Scientist: How does a binder grip a helical stretch crowded with positively charged arginines while also fitting the greasy loops beside it? That is the problem at this site on an Actinomycetota protein of the polyketide cyclase/dehydrase and lipid transport family.

The target is: MDRFTEQRRADAPIEDCWDVLVSPDDAPRWAPFVSRASASGDPGVSRRLTVTGSLLGMTMDVEQTVDVWDAPTAYGWRMASPFPVRLRVELVEVDPATTDVEATLEVALDRLPVGRRIAGATIRRQIARSADNLVALVEGRTP

The starting nanobody, numbered sequentially along its chain, is: DVQLVESGGGLVQPGGSLRLSCAASESISSLPAVAWYRQGPGEQRELVAVIYDDGGTSYADSVKGRFTISRDNAKNMVYLLMSNLRPEDTAVYYCNRDDDGPWGQGTQVTVSS

The two are predicted to dock like this:
């Protein structure tokens, strides 16, 4: 599993960052590879997410399971198919109007349909763009 | 099977510019990504730049701000515009859709003072 980390500072309260982060309806607004997301089960650990997205020219429907839910500071999910992915996002309140965001993505790059270096560049680009868009969205800007 | 052929290399002075071309034997519009790599003397081949089917790009830190990758789907071409060249940019440059080959002959870029 290869690991990718992005850090940003958002001019938004931690609760606003949290609400966008854990909302399936908001995911297509900030995650560029996601076109649709929905959830089943109660909010919290074991919640299932059904996500439609596109990566490297392929459209996929995947299922993710929430495995971290420590509101409002830590959120995470994992998926196993079509390849292993794990996301963890940590939010740290800097002050009442400012939040630090740290997103960590783990991906089995050798399972992607391109070589490892292109796969790595692709994933790095996607997490960086998602982080920028999330910050824009919680700050009230259009991503 | 898509063949990619590199051209446009040469000898340039430091600070100079050069545009490399990558000609594809088939349509590049169906490829999710095309990349430029380079291999200096005695070094491993390294990724330089990637262009994706959505028009997005990625660059190695060592070339960011100096190199520009672009694609022309109508001509089945991918380009690498290299500006402000330095001696450490000296390498054989390759384009490929994958890390594992097969590799073309590449095109030699030599930056010499």
């Amino acid at each position: 599993m290869d690991r990718f980390t992005e850090q940003r500072r958002a001019d938004a309260p931690i609760e606003d960052c949290w609400d966008v982060l854990v909302s399936p309806d908001d995911a297509p607004r900030w995650a560029p590879f996601v076109s649709r997301a929905s959830a089943s089960g109660d909010p919290g650990v074991s919640r299932r997410l059904t996500v439609t997205g596109s990566l490297l020219g392929m459209t996929m429907d995947v299922e993710q399971t929430v495995d971290v839910w420590d509101a409002p500071t830590a959120y995470g999910w994992r998926m196993a198919s079509p390849f292993p992915v794990r996301l963890r996002v940590e939010l740290v309140e800097v002050d009442p109007a400012t939040t630090d965001v740290e997103a960590t993505l783990e991906v089995a790059l050798d399972r992607l349909p391109v070589g490892r270096r292109i796969a790595g560049a692709t994933i790095r680009r996607q997490i960086a763009r998602s982080a920028d868009n999330l910050v824009a969205l919680v700050e009230g800007r259009t991503p | 099977d898509v063949q990619l052929v590199e051209s446009g290399g040469g000898l340039v002075q430091p600070g100079g510019s050069l545009r490399l071309s990558c000609a594809a034997s088939e349509s590049i519009s169906s490829l999710p990504a095309v990349a430029w790599y380079r291999q200096g003397p005695g070094e491993q081949r390294e990724l330089v730049a990637v262009i994706y089917d959505d028009g997005g790009t990625s660059y190695a830190d060592s070339v960011k701000g100096r190199f520009t990758i672009s694609r022309d789907n109508a001509k089945n071409m991918v380009y690498l515009l290299m500006s402000n060249l330095r001696p450490e940019d000296t390498a054989v440059y390759y384009c490929n859709r994958d890390d594992d080959g097969p590799w073309g002959q590449g095109t030699q870029v030599t930056v010499s003072s």

Colleague: All structures and binding effects here come from computation, not experiment. Initially, the binder's Y52 and D54 engage the target's T122 and R125, while its D98 and D99 hydrogen-bond to the target backbone from G115 to R117. Each candidate makes swaps in the best binder so far, the reference.

Scientist: Hypothetically, would Y52N, D54E and D99N together make binding worse or better?

Colleague: Worse, by prediction. The candidate has no dependable pose. It shrinks the CDR2 ring lying against the target's T122 and R125, lengthens the acid paired with R125, and neutralizes the CDR3 acid beside R116 and R117. Any of these could be responsible.

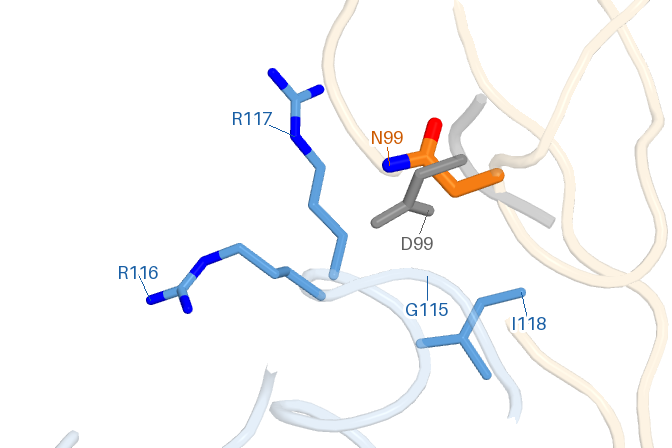
D99N laid onto the earlier pose near target G115 to I118, with the old side chain gray, the new one orange and target residues blue. Dashes in these pictures mark polar contacts in a single prediction; the text follows the consensus of the predictions, so the two can differ.

Scientist: Is the S58D variant a stronger binder than the reference?

Colleague: No, it is predicted to be weaker. The CDR2 serine only grazes the target's A121 and R125. An acid near arginine sounds attractive, but no reliable pose emerges, and the contacts don't explain why.

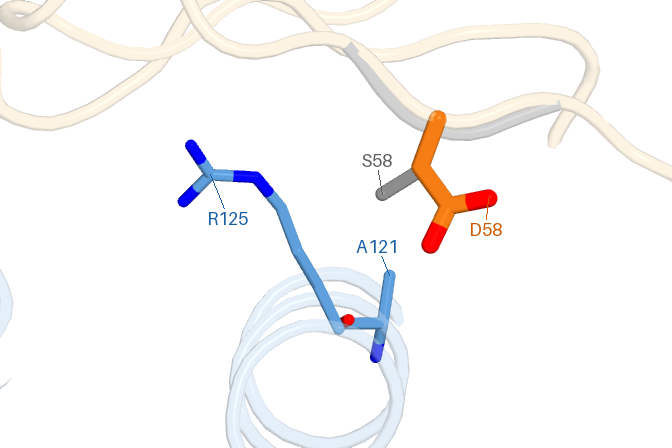
S58D laid onto the earlier pose near target A121 and R125.

Scientist: Is binding lost with D53I, S58D and G101A?

Colleague: No, predicted binding improves, and this becomes the reference. The pose shifts, and the binder's D58 forms salt bridges with the target's R125 and R129. Binder position 53 gives up a faint contact with target G57, and A101 brushes target R117.

In the framework, Y37 replaces L47 against the target's R117, and L47 moves to its A121 and R125. The binder's P32 leaves target L56, and its R45 loses a backbone hydrogen bond to R117. Since S58D alone fares worse, the acid seems to need one or both companion swaps.

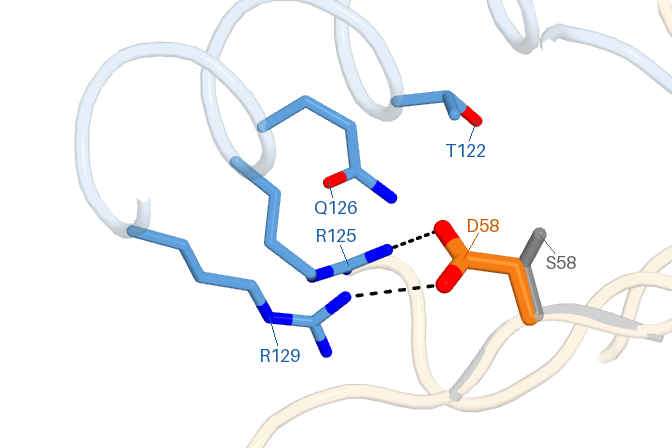
S58D, with the old binder laid onto the new pose, near target T122, R125, Q126 and R129.

Scientist: Would Y52P, R97G and D98Q make binding worse or better?

Colleague: Far worse, the prediction says, with no credible pose. The binder's Y52 now rests on the target's L56, G57 and V114 and hydrogen-bonds to T122, which proline cannot reproduce. In CDR3, D98 bonds to the target's G115 backbone and R97 skims its I118. These changes can't be separated.

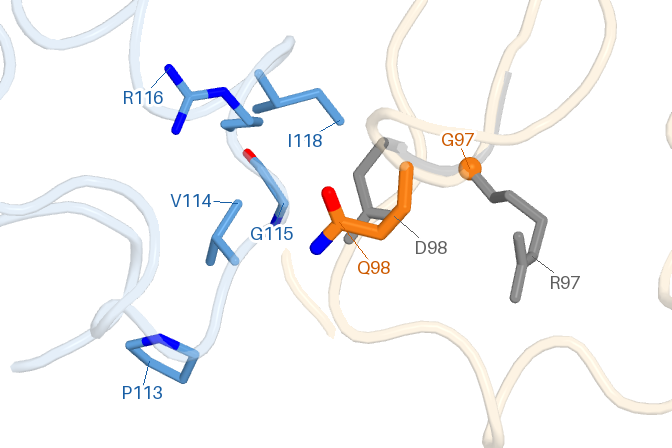
D98Q and R97G laid onto the earlier pose near target P113 to R116 and I118.

Scientist: Does the candidate with Y52N and R97N bind more strongly?

Colleague: No, modelled binding is weaker. The binder's N52 hydrogen-bonds to the target's L56 backbone but loses the ring's packing and the T122 bond. N97 stays marginal against target I118. Although binder A33 picks up target V114, the binder's D58 and Y59 let go of R129, and its L47 loses a backbone bond to R125. One new polar contact apparently cannot cover those losses.

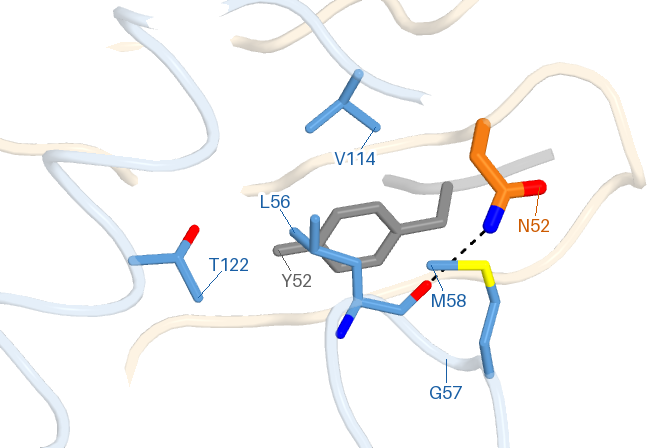
Y52N near target L56, G57, M58, V114 and T122.

Scientist: Is binding lost with Y52S?

Colleague: Yes, predicted binding declines sharply, and no pose is trustworthy. Serine keeps a hydroxyl, but is probably too short to reach the target's T122 while covering its L56 and V114.

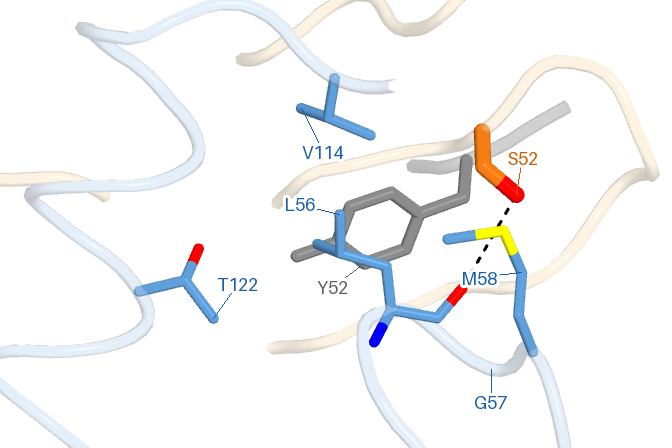
Y52S near target L56, G57, M58, V114 and T122.

Scientist: Would V50H with D99Y hurt or help?

Colleague: It is expected to hurt badly, leaving the pose unresolved. The binder's V50 makes a nonpolar contact with target I118, and its D99 bonds to the target's R116 backbone. Histidine adds polarity and bulk at the first, and tyrosine trades charge for bulk at the second. Either might fit poorly.

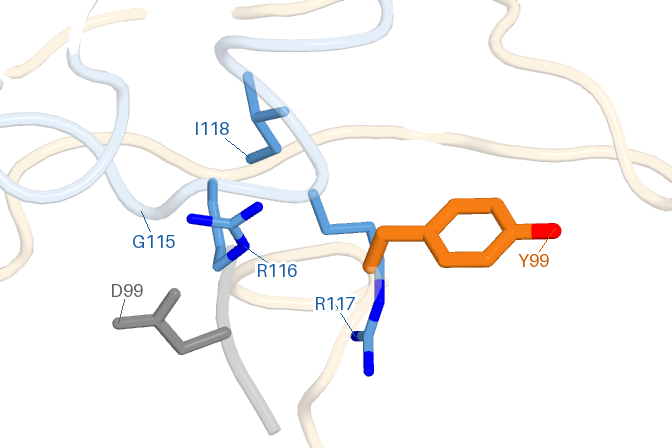
D99Y laid onto the earlier pose near target G115 to I118.

Scientist: Is Y52N alone stronger than the reference?

Colleague: No, it is computed to be far weaker, without a convincing pose. That isolates the tyrosine's importance, probably as a broad surface against the target's L56, G57 and V114. Why adding R97N softens the loss is unclear.

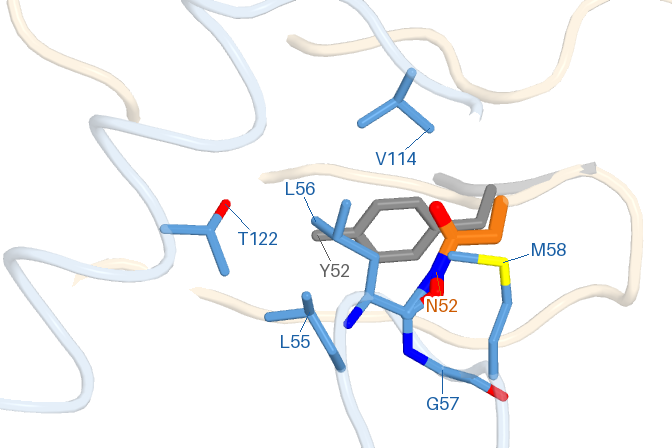
Y52N near target L55 to M58, V114 and T122.

Scientist: Is binding lost with Y52F, D58A and R97A?

Colleague: Yes, it falls steeply in the prediction, and the placement is uncertain. Phenylalanine keeps the ring but lacks the hydroxyl for the target's T122. The alanines remove the acid paired with target R125 and R129 and the side chain grazing I118. So this doesn't establish that the hydroxyl itself is essential.

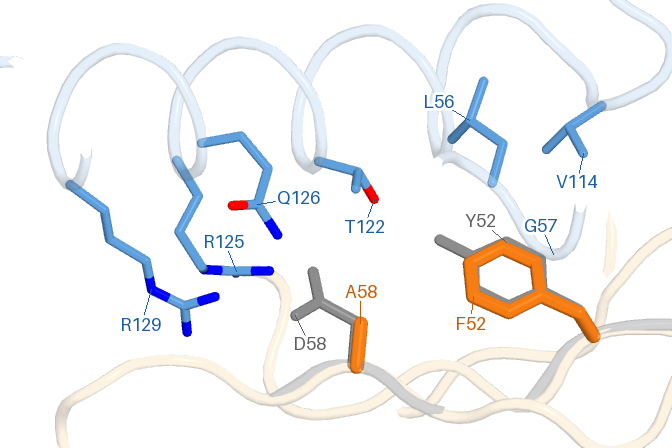
Y52F and D58A laid onto the earlier pose near target residues including L56, V114, T122, R125 and R129.

Scientist: Would G56S make binding worse or better?

Colleague: Better, as modelled, and it joins the reference. The CDR2 glycine has no consistent target contact, and serine only brushes the target's G57. However, the binder's Y52 gains packing on target I118. Serine may restrain the loop and help seat that ring.

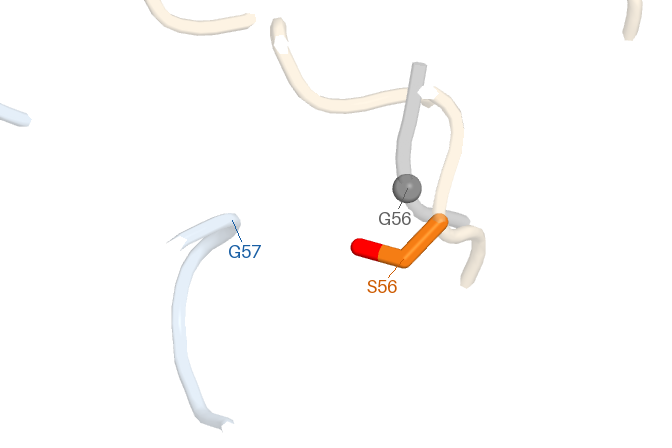
G56S near target G57.

Scientist: Is the variant with P32L, A33M and D99Q a stronger binder?

Colleague: No, it is predicted to be much weaker and has no settled pose. In CDR1, P32 lightly contacts the target's P113 and V114, and A33 sits against its I118, so longer side chains may crowd them. Glutamine also removes the charge from binder D99, which bonds to the backbone of target R116 and R117.

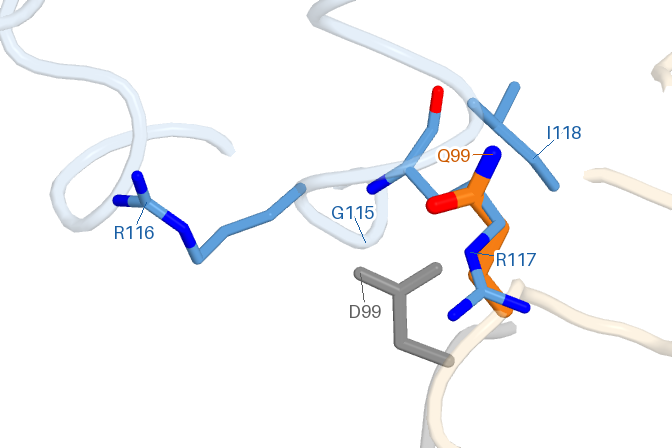
D99Q laid onto the earlier pose near target G115 to I118.

Scientist: Is binding lost with A33V, D58K and D99E?

Colleague: Yes, computed binding drops heavily, with no dependable pose. Lysine puts a positive charge where the binder's D58 pairs with the target's R125 and R129, so repulsion is plausible. But valine also adds bulk against target I118, and glutamate lengthens the acid beside R116 and R117, so no single swap can be blamed.

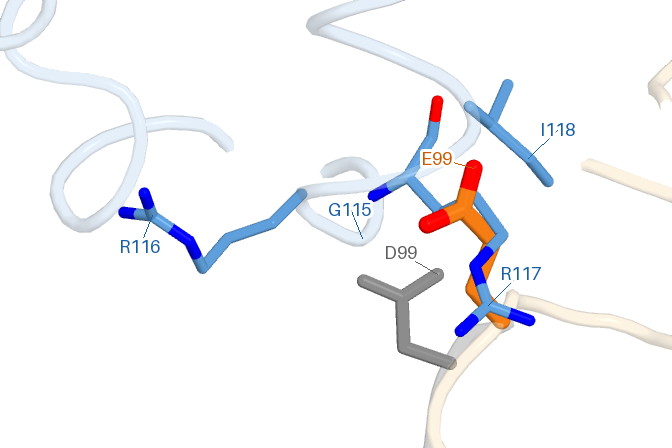
D99E laid onto the earlier pose near target G115 to I118.

Scientist: Would Y59K make binding worse or better?

Colleague: Neither, by prediction, so the reference stays. This CDR2 position hydrogen-bonds to the target's R129 through backbone both before and after, which may be why its side chain can change so much.

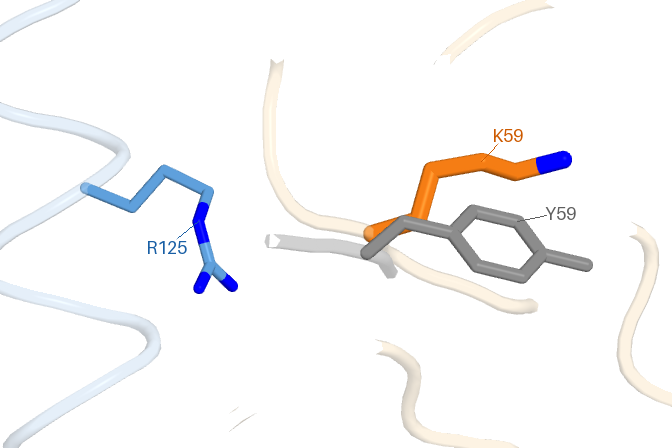
Y59K near target R125.

Scientist: Does the candidate with Y52R and D58S bind more strongly?

Colleague: No, it is expected to bind far more weakly, and no reliable pose appears. Arginine puts a charge where the ring meets the target's nonpolar L56, V114 and I118, while serine gives up the salt bridges to R125 and R129. Both could contribute.

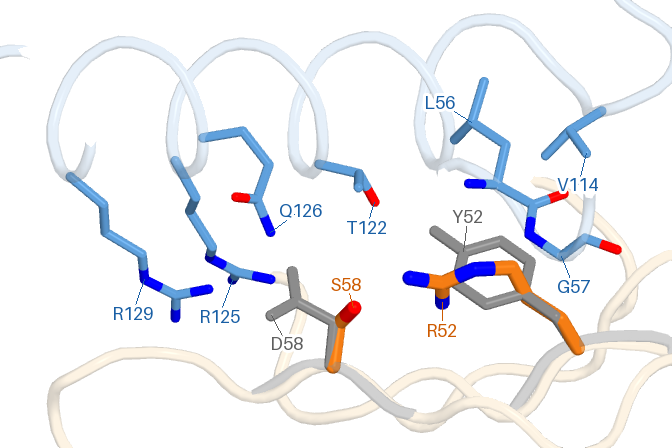
Y52R and D58S laid onto the earlier pose near target residues including L56, V114, T122, R125 and R129.

Scientist: Is binding lost with Y59H and D99E?

Colleague: No, the prediction shows a gain, and both swaps are kept. The backbone bond at binder position 59 moves from the target's R129 to R125. Binder E99 retains the bonds to the target's R116 and R117 backbone and now lies against G115 and R117. The binder's R45 regains its backbone bond to R117, and its D58 adds packing and a hydrogen bond with T122. Neither swap is isolated, but glutamate is evidently acceptable, which points to A33V or D58K in the earlier D99E candidate.

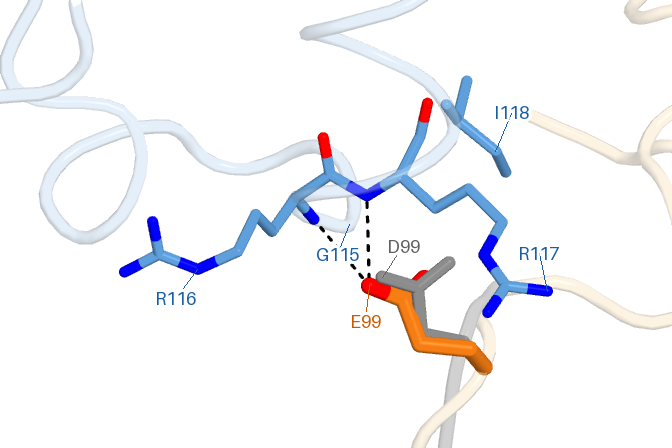
D99E near target G115 to I118.

Scientist: Which design comes out best overall?

Colleague: That last one, carrying D53I, G56S, S58D, Y59H, D99E and G101A. It is predicted to bind far better than the start, though confidence in its interface is only moderate.

Its sequence is: DVQLVESGGGLVQPGGSLRLSCAASESISSLPAVAWYRQGPGEQRELVAVIYIDGSTDHADSVKGRFTISRDNAKNMVYLLMSNLRPEDTAVYYCNRDEDAPWGQGTQVTVSS

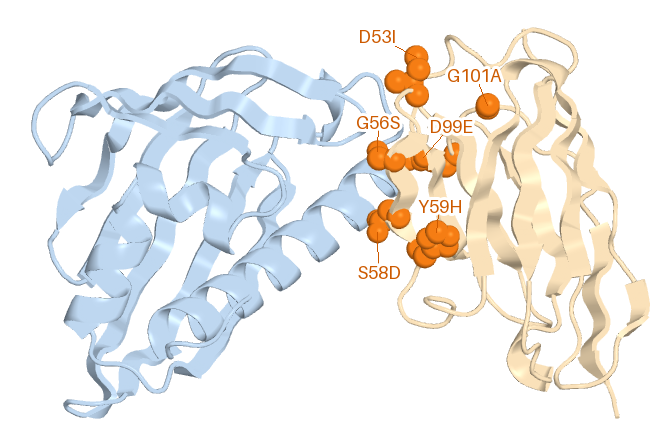
The whole final complex, target pale blue and binder pale orange, with side chains that differ from the start as orange spheres.

Scientist: So what does this target want from a binder?

Colleague: The predictions favor a nonpolar center with acids at its edges. Tyrosine at binder position 52 has the firmest support, spanning the target's L56, G57, V114 and I118 and hydrogen-bonding to T122. The binder's A35, L47 and V50 add nonpolar contact around I118, and its P32 meets P113.

On one side, an acid at binder position 99 bonds to the backbone of the target's R116 and R117. On the other, binder D58 and D61 pair with target R125, though D58 appears useful only in the right pose. Serine is favored over glycine at binder position 56, while 59 tolerates varied side chains.

The predictions argue most clearly against a small polar replacement for the binder's Y52. Less certainly, since those swaps come in groups, they discourage bulk at binder positions 32, 33 and 50, and losing the negative charge at 58 or 99.